# Reading a Nanobody Against tRNA(adenine(34)) Deaminase, Mutation by Mutation

Target, tRNA(adenine(34)) deaminase: MNDEKFMRQAIELSKLAVEHGNEPFGAVLVKDNEVVYTNENQIYTMKDPTFHAEAGLIRRFCMETGIRNLSEYTLYSSCEPCFMCSGAMVWVKLGRLVYAASNLDLEEILEKKGSNCSQMVFEHSNHKPEVCAGILREESINVLKNYFTARRN

Starting binder, a nanobody numbered sequentially: QVQLQESGGGLVQAGGSLRLSCAASGRTFSIYAVGWFRQAPGKEREFVATVHWNVDITVYADFVKGRFTLSRDNAKNMVYLQMNSLKPEDTAVYYCGASRDVALRRPAEVYDYWGQGTQVTVSS

The predicted pose of the binder on its target:
């Protein structure tokens, strides 16, 4: 099973997002055990607060390929998708979602009360992906801690 | 500024092989992806394969998977496209392109730097 390989790639993209001046989130899209698209958070460099790694990936991939249904695809995200990104996954009928750090992990780092944001969206939708949580969770948590702890002062 | 120079094109019989090279120079620290595109007469530039400059991620177009392999040598700032089992349909000018965008498999029109191209001709 190649879930750890693809998640490691998503986490590396989350580190590169920080080097590029953005927030630490990365995403990889896979079909038939091959990477077909990648993205990282670009909210600052694109001047678009909605340009998240996941939603941005979905939008660009669909626009560029003409593919509108992602039921045969797996999306690897370094962190659990927010409400917006989870909704995008519903809209494209994503087949499978794998994430490392949860939103609860992130909110704990931010010293905020967290929620299971992706689950809340999927449970209230007509479609939901198969979800595999926690793949390489600690590696992603370390990336989030390094970024958000340094900037909390 | 980044400069790209392709080499390795030529004439080959169907079923044969060629290895294309792309040498990158200049401010290569500013590029995130390097890829190969091709253009047959009367057609638009078509995506072939792209590799991330820093992470071990490669993306291929559906039509070339299994026949082409893309690799890189960062120490030499080189990207290679090994093309096997060539078909007459693969005849085109092959271009090396580089992007400052982090997403792989972007359309040709958003790539930032291009080489001059190298002709690949596959005879039947």
């Amino acid at each position: 099973m190649n879930d750890e390989k693809f998640m490691r790639q998503a986490i590396e993209l989350s580190k590169l997002a920080v080097e590029h001046g953005n927030e630490p989130f990365g995403a990889v899209l896979v079909k038939d055990n091959e990477v077909v698209y990648t993205n990282e958070n670009q909210i600052y460099t694109m001047k678009d607060p909605t340009f998240h790694a996941e939603a941005g990936l979905i939008r660009r991939f669909c626009m560029e390929t003409g593919i509108r249904n992602l039921s045969e695809y797996t999306l690897y995200s370094s962190c659990e998708p927010c409400f917006m990104c989870s909704g995008a996954m519903v809209w494209v009928k994503l087949g499978r979602l794998v994430y490392a750090a949860s939103n609860l992990d992130l909110e704990e780092i931010l010293e905020k009360k967290g929620s299971n944001c992706s689950q809340m969206v999927f449970e209230h939708s007509n479609h939901k992906p198969e979800v595999c949580a926690g793949i390489l969770r600690e590696e992603s948590i370390n990336v989030l801690k390094n970024y958000f702890t340094a900037r909390r002062n | 500024q980044v400069q790209l120079q392709e080499s390795g094109g030529g004439l080959v019989q169907a079923g044969g092989s060629l290895r294309l090279s792309c040498a990158a120079s200049g401010r290569t620290f500013s590029i995130y992806a390097v890829g190969w595109f091709r253009q047959a007469p009367g057609k638009e530039r078509e995506f072939v394969a792209t590799v991330h400059w820093n992470v071990d991620i490669t993306v291929y177009a559906d039509f070339v998977k299994g026949r082409f392999t893309l690799s890189r040598d960062n120490a030499k700032n080189m990207v290679y496209l090994q093309m096997n089992s060539l078909k007459p349909e693969d005849t085109a000018v092959y271009y090396c392109g580089a992007s400052r965008d982090v997403a792989l498999r972007r359309p040709a029109e958003v790539y930032d730097y291009w080489g001059q191209g190298t002709q690949v001709t596959v005879s039947s």

Everything said here about structure and binding is computed, not measured in a laboratory.

## Ala103→Leu with Pro107→Arg

Both mutations fall in CDR3 of the binder. In the reference, which for now is the starting design, Ala103 rests against the target's Tyr37 and Pro107 against its Glu64. The mutant carries a larger greasy side chain at 103 and a positive charge at 107. Categorise the pair: affinity-enhancing, affinity-reducing, or affinity-neutral?

Affinity-reducing, by prediction, so the reference stays. The model gives no placement firm enough to read new contacts from. Leu103 may be too bulky for its spot, since an arginine near Glu64 looks reasonable on charge alone, but the pair can't be separated.

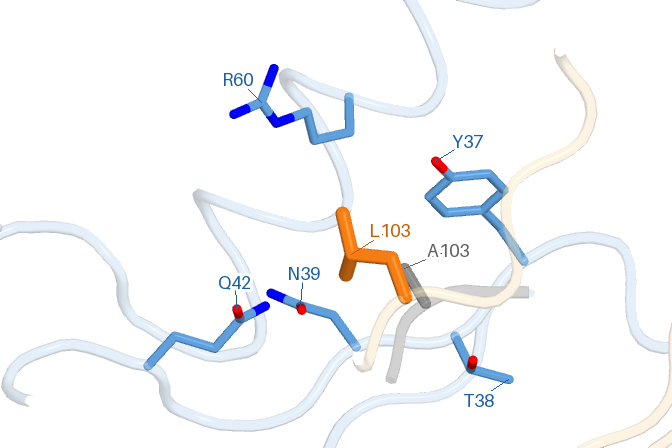
Ala103→Leu, with target residues Tyr37, Thr38, Asn39, Gln42 and Arg60; the old side chain is gray, the new one orange and the target blue. Throughout, dashed lines are the polar contacts of just the one model drawn; the description keeps to bonds found in a majority of the models.

## Asn54→Ser with Ala103→Gly

Asn54, in CDR2, only grazes the target's Leu16. Ala103 still sits against Tyr37. If we swap in this double mutant, does the binder hold onto the target any differently?

Yes, it is predicted to hold on better, and it becomes the new reference. Ser54 grazes Leu16 just as before, while Gly103 now merely brushes Thr38. The gains lie elsewhere: binder Tyr32 contacts and hydrogen-bonds Glu40, and the backbone of Val102 hydrogen-bonds Arg60. Tiny glycine may let CDR3 settle closer, though the two mutations arrived together.

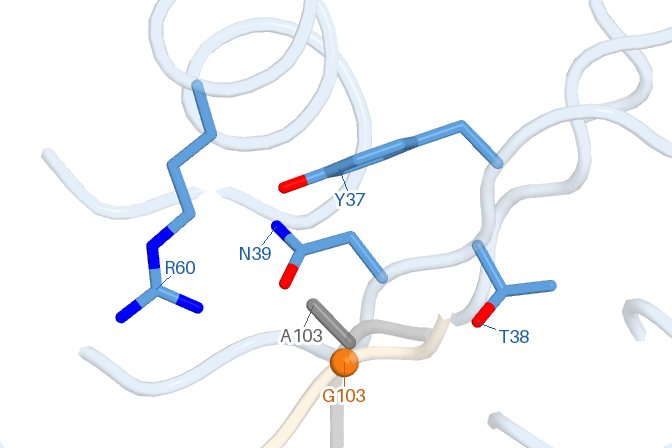
Ala103→Gly, with target residues Tyr37, Thr38, Asn39 and Arg60.

## Val102→Ser with Leu104→Tyr

In the reference, CDR3 residue Val102 lies against the target's Glu40 and Gln42, with its backbone bonded to Arg60. Its neighbour Leu104 covers Thr38. True or false: this mutant would boost the binder's affinity for the target?

False; predicted affinity goes down, and the reference stands. The whole pose shifts. Ser102 and Tyr104 make only glancing contacts, and in CDR2 Asp56 loses its backbone hydrogen bond to Gln9. Small, polar serine probably can't replace valine's greasy surface, but tyrosine may share the blame.

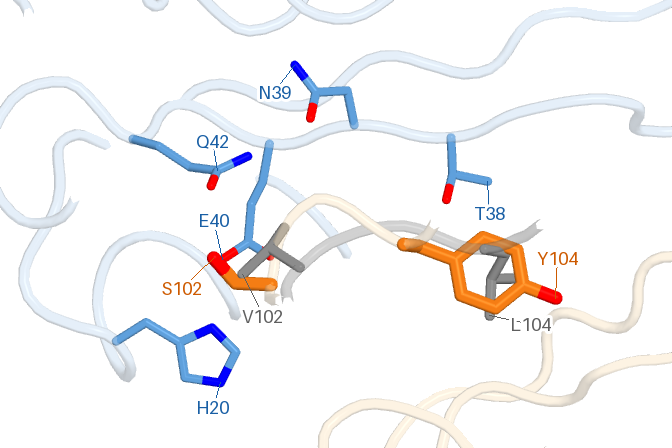
Val102→Ser and Leu104→Tyr, with target residues His20, Thr38, Asn39, Glu40 and Gln42.

## Tyr32→Arg with Arg105→Val

Tyr32, in CDR1, rests on the target's His20 and Glu40 and hydrogen-bonds the latter. Arg105, in CDR3, lies along Tyr37. The mutant puts a charge at 32 and removes one at 105. How would you characterise the impact on the bound state?

The bound state is predicted to be strongly destabilised, and the reference is kept. No reliable arrangement emerges, so there are no new contacts to compare. Arg32 could in principle attract Glu40, but it lacks tyrosine's aromatic ring, which may matter beside His20. Losing Arg105 could contribute too.

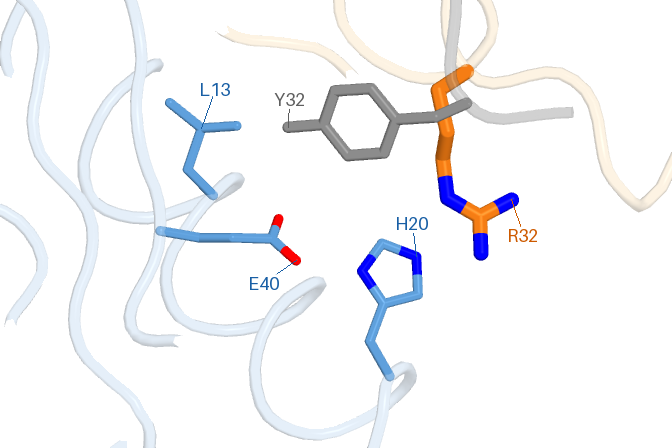
Tyr32→Arg, with target residues Leu13, His20 and Glu40.

## Val59→Phe with Gly103→Asn

Val59, in CDR2, touches the target's Val35 and Val36; Gly103 just brushes Thr38. Both positions receive larger side chains. Would you categorise this mutant as affinity-enhancing, affinity-reducing, or affinity-neutral?

Affinity-reducing, according to the model, so the reference is unchanged. Phe59 keeps Val36 but not Val35, and Asn103 gains Tyr37. The pose shifts: binder Ile31 now meets His20, while Tyr32 gives up its contacts with His20 and Glu40. The added bulk may be what pushes the binder out of place, at either position or both.

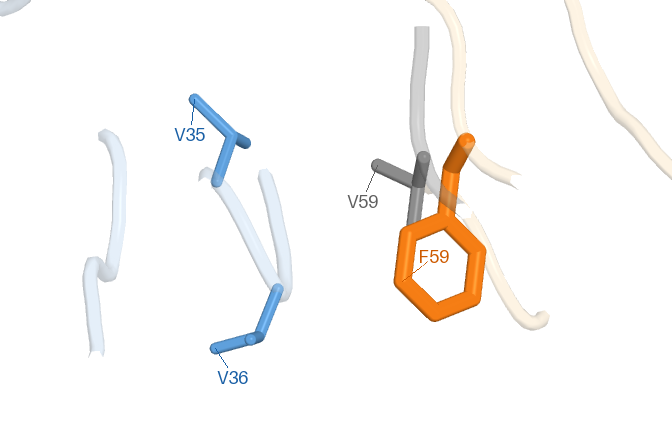
Val59→Phe, with target residues Val35 and Val36.

## Phe29→Ser with Ala108→Ser

Phe29 belongs to CDR1 and Ala108 to CDR3, and neither has a steady contact with the target. If we swap in the two serines, does the binder hold on any differently?

Not really; the predicted hold is about the same, and the reference remains. Neither serine finds a steady contact either. With both positions away from the interface, a change of polarity there probably has little to act on.

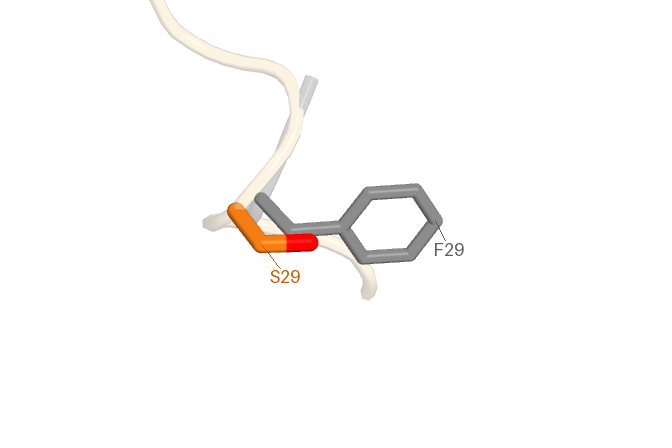
Phe29→Ser, with no target residue close enough to be drawn.

## Val55→Ser

This mutant changes one CDR2 residue. In the reference, Val55 nestles against the target's Glu12 and Leu16. True or false: replacing it with serine would boost the binder's affinity?

False; predicted affinity falls sharply, and the reference holds its place. The model no longer settles on a trustworthy interface. Because the mutation is alone, the loss belongs to it: serine is smaller and polar, a poor match for Leu16's greasy side chain.

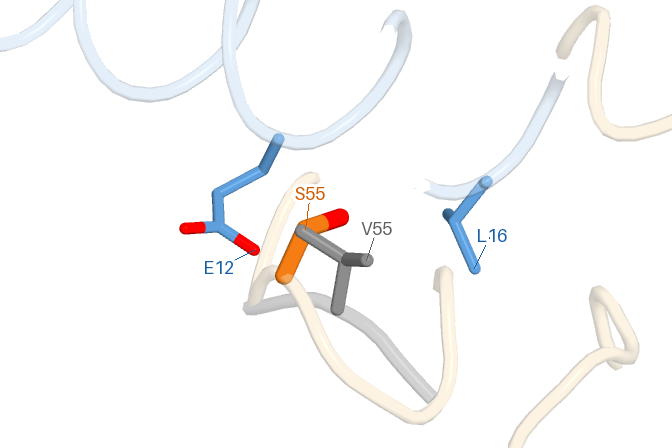
Val55→Ser, with target residues Glu12 and Leu16.

## Val102→Thr

Val102 returns, this time alone. It touches Glu40 and Gln42, and its backbone bonds to Arg60. Threonine is close to valine in size but carries a hydroxyl. How would you characterise the impact on the bound state?

The bound state is predicted to be destabilised, so the reference stays. Thr102 hydrogen-bonds Asn39, and its backbone now bonds to Thr38 rather than Arg60. Meanwhile Tyr32 trades its bond to Glu40 for one to His20, and Val55 loses Leu16. The added polarity may draw the loop toward new partners at the expense of older contacts.

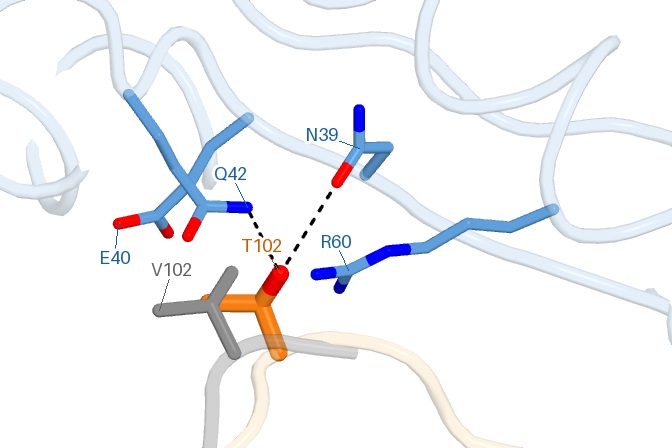
Val102→Thr, with target residues Asn39, Glu40, Gln42 and Arg60.

## Ser54→Gly with Val55→Ile

These neighbours sit in CDR2, where Ser54 grazes Leu16 and Val55 rests on Glu12 and Leu16. One side chain disappears and the other grows. Categorise the mutant: affinity-enhancing, affinity-reducing, or affinity-neutral?

Affinity-reducing, the prediction says, and the reference is retained. Ile55 actually adds Leu13 to its contacts, but Gly54 has none, binder Ile57 loses Leu13 and Val59 loses Val36. Flexible glycine may loosen the loop, though this pair alone can't prove it.

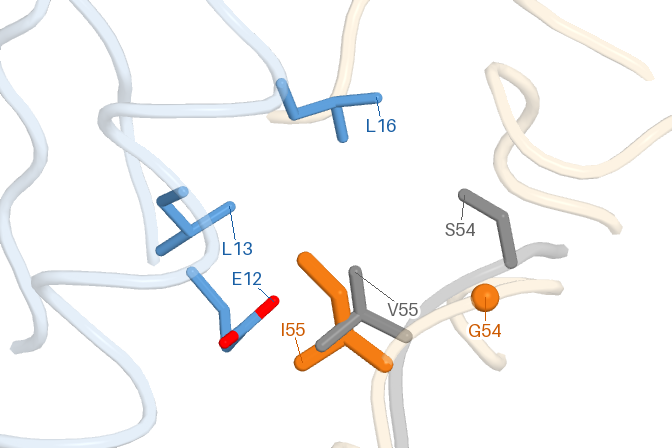
Ser54→Gly and Val55→Ile, with target residues Glu12, Leu13 and Leu16.

## Ile57→Lys

Ile57, also in CDR2, touches four target residues: Gln9, Leu13, Val35 and Thr38. If we swap in lysine, does the binder hold onto the target any differently?

Yes, it is predicted to lose much of its hold, and the reference stands. No dependable pose is left to inspect. Lysine's charge is likely costly beside greasy Leu13 and Val35, and here no second mutation muddies the result.

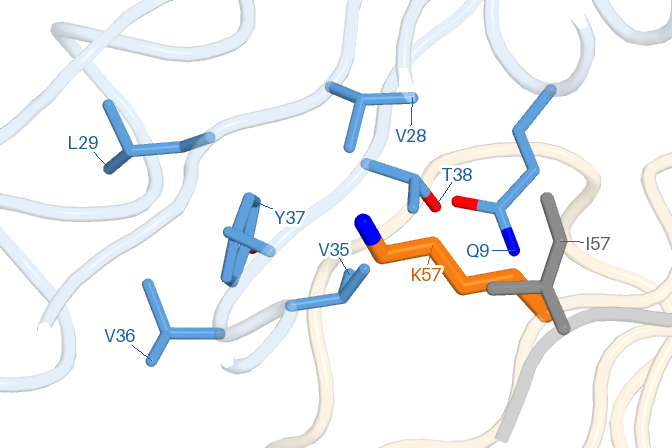
Ile57→Lys, laid onto the earlier design's pose, with target residues including Gln9, Val35, Val36 and Thr38.

## Val102→Trp with Arg105→Val

The reference's Val102 contacts Glu40 and Gln42, with a backbone bond to Arg60, while Arg105 lies along Tyr37. True or false: a large aromatic at 102 and a greasy residue at 105 would boost affinity?

False; affinity is predicted to go down, leaving the reference in place. In a shifted pose, Trp102 only skims Tyr37, Thr38 and Arg60, and Val105 has no steady contact. Tryptophan may be too large for valine's place, while Val105 lacks arginine's reach and charge.

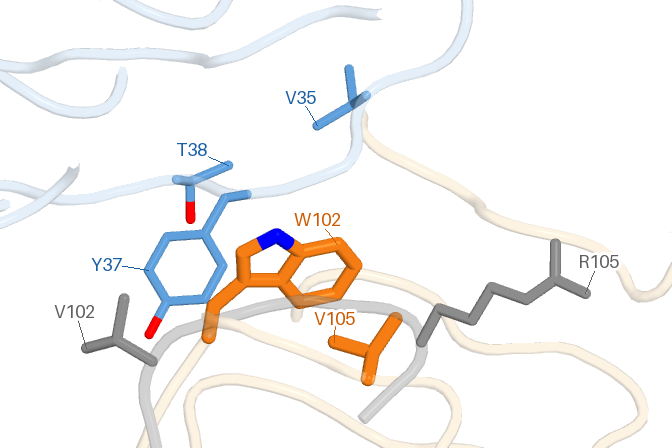
Val102→Trp and Arg105→Val, with the old binder laid onto the new pose and target residues Val35, Tyr37 and Thr38.

## Ile57→Leu with Leu104→Arg

Ile57 covers Gln9, Leu13, Val35 and Thr38, and Leu104 also rests on Thr38. The first mutation is mild, the second brings a charge. How would you characterise the impact on the bound state?

The bound state is predicted to be severely destabilised, and the reference is unchanged. The computed interface is too uncertain to describe. Arginine's charge is the more drastic change and a plausible culprit, but leucine at 57 is not cleared.

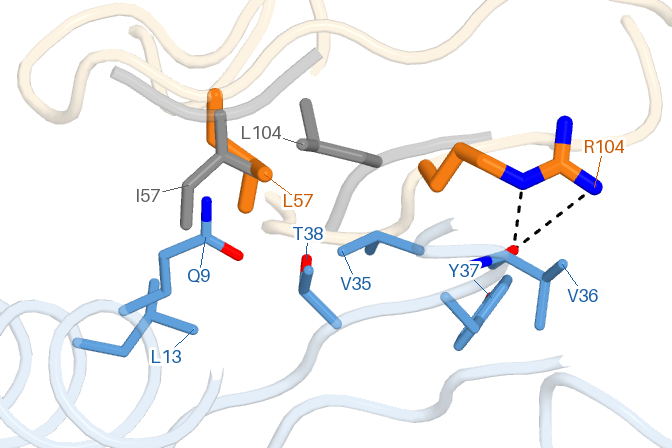
Ile57→Leu and Leu104→Arg, with target residues Gln9, Leu13, Val35, Val36, Tyr37 and Thr38.

## Arg100→Ser

Arg100 is a CDR3 residue without a steady contact to the target. Serine removes its positive charge. Categorise this single mutation: affinity-enhancing, affinity-reducing, or affinity-neutral?

Affinity-enhancing, by prediction, and this mutant becomes the reference. Ser100 touches nothing steadily either. Instead, Arg105 now hydrogen-bonds Tyr37 and rests on Arg60, while Arg106 moves away from Arg60. Having one less positive charge in the loop may help, but the contacts don't fully explain the gain.

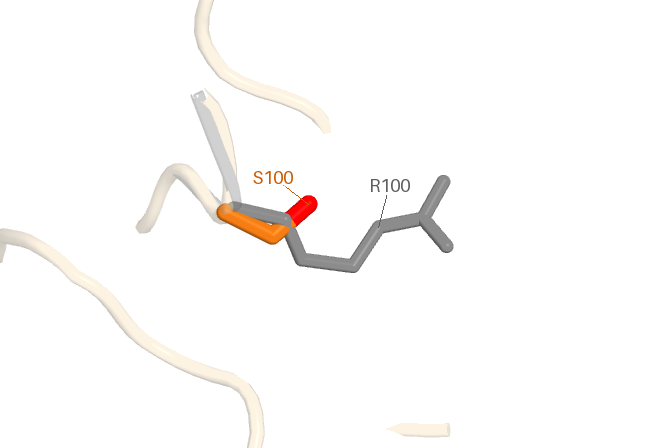
Arg100→Ser, with no target residue close enough to be drawn.

## Ile57→Val with Arg105→Lys

Ile57 keeps its four contacts in the new reference. Arg105 bonds to Tyr37, forms a salt bridge with Glu64 and sits near the like-charged Arg60. Both replacements preserve the general character of the side chain. If we swap them in, does the binder hold on any differently?

Yes, it is predicted to lose its hold badly, so the reference remains. No pose can be read with confidence. Valine offers less greasy surface than isoleucine, which may count in so crowded a spot; lysine's share is unknown.

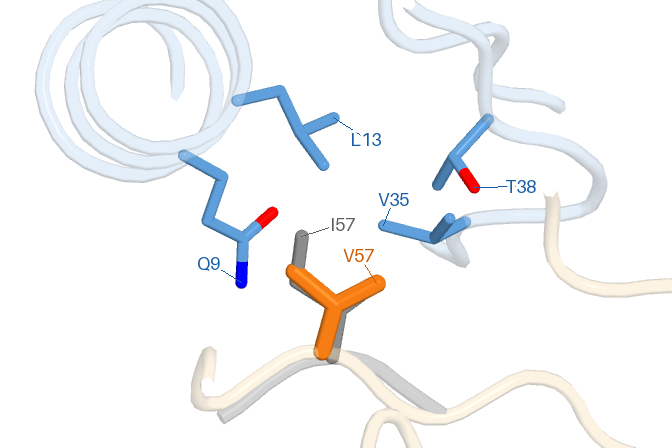
Ile57→Val, with target residues Gln9, Leu13, Val35 and Thr38.

## Ser54→Tyr with Ile57→Leu

Ser54 grazes Leu16, and Ile57 sits among Gln9, Leu13, Val35 and Thr38. True or false: this CDR2 double mutant would boost the binder's affinity?

False; predicted affinity drops, and the reference is kept. Leu57 preserves all four contacts, whereas Tyr54 loses its light touch on Leu16. That is a small difference, and the contacts don't settle the matter. Tyrosine's bulk may be awkward at 54.

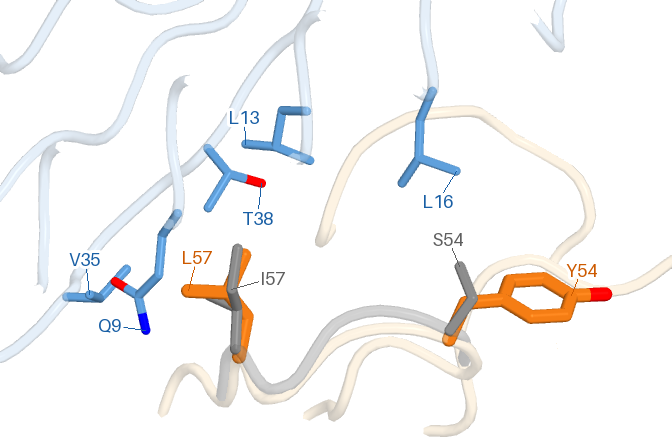
Ser54→Tyr and Ile57→Leu, with target residues Gln9, Leu13, Leu16, Val35 and Thr38.

## Val55→Ile with Pro107→Ser

In the current reference, Val55 rests on Leu16 and Pro107 on Glu64. How would you characterise the impact of this mutant on the bound state?

The bound state is predicted to be stabilised, and the mutant becomes the reference. Ile55 reaches Leu13 as well as Leu16, and Ser107 stays against Glu64. Arg106 gains Tyr37 and Phe61, and Leu104's backbone bonds to Thr38. Isoleucine's extra greasy surface suits the two leucines, but serine may deserve some credit.

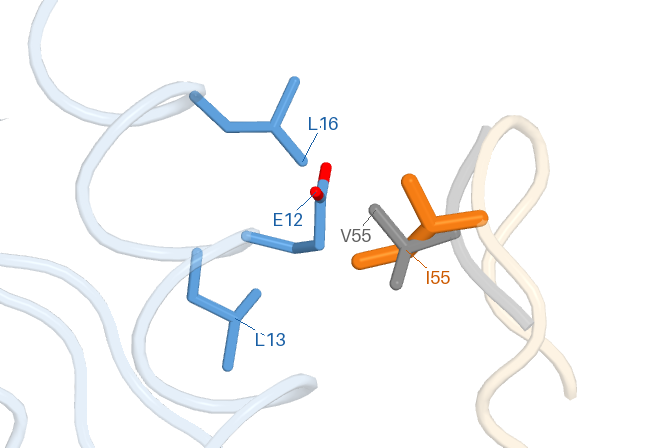
Val55→Ile, with target residues Glu12, Leu13 and Leu16.

This last reference is the overall best, predicted to bind far better than the starting design: QVQLQESGGGLVQAGGSLRLSCAASGRTFSIYAVGWFRQAPGKEREFVATVHWSIDITVYADFVKGRFTLSRDNAKNMVYLQMNSLKPEDTAVYYCGASSDVGLRRSAEVYDYWGQGTQVTVSS

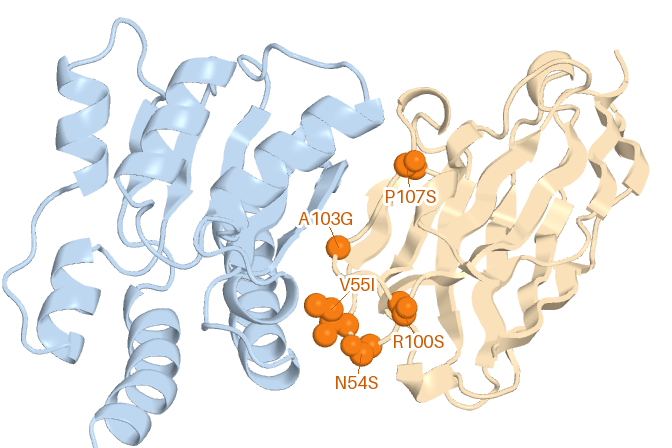
The whole final complex, with the target pale blue, the binder pale orange and the side chains that differ from the start shown as orange spheres.

## What this target wants from a binder

The predictions favor a greasy CDR2 face against Leu13, Leu16, Val35 and Val36. Position 57 wants isoleucine: lysine alone fails badly, and valine and leucine fare poorly in pairs. Position 55 needs a greasy side chain, not serine; isoleucine appears in one better pair and one worse. Keep valine at 59, where phenylalanine came with a loss.

In CDR1, Tyr32 suits His20 and Glu40. In CDR3, Val102 is best left alone, since serine, threonine and tryptophan all accompany losses. Leucine is the safer choice at 104, and a small residue, glycine here, at 103. Arg105 and Arg106 both engage Glu64, while Asp101 pairs with Arg60, though neither 101 nor 106 was varied.

Avoid polar or charged replacements in the greasy patch, and extra bulk at 59, 102 and 103. Away from the contacts, 29 and 108 appear tolerant, but Arg100→Ser shows that a residue without contacts can still matter.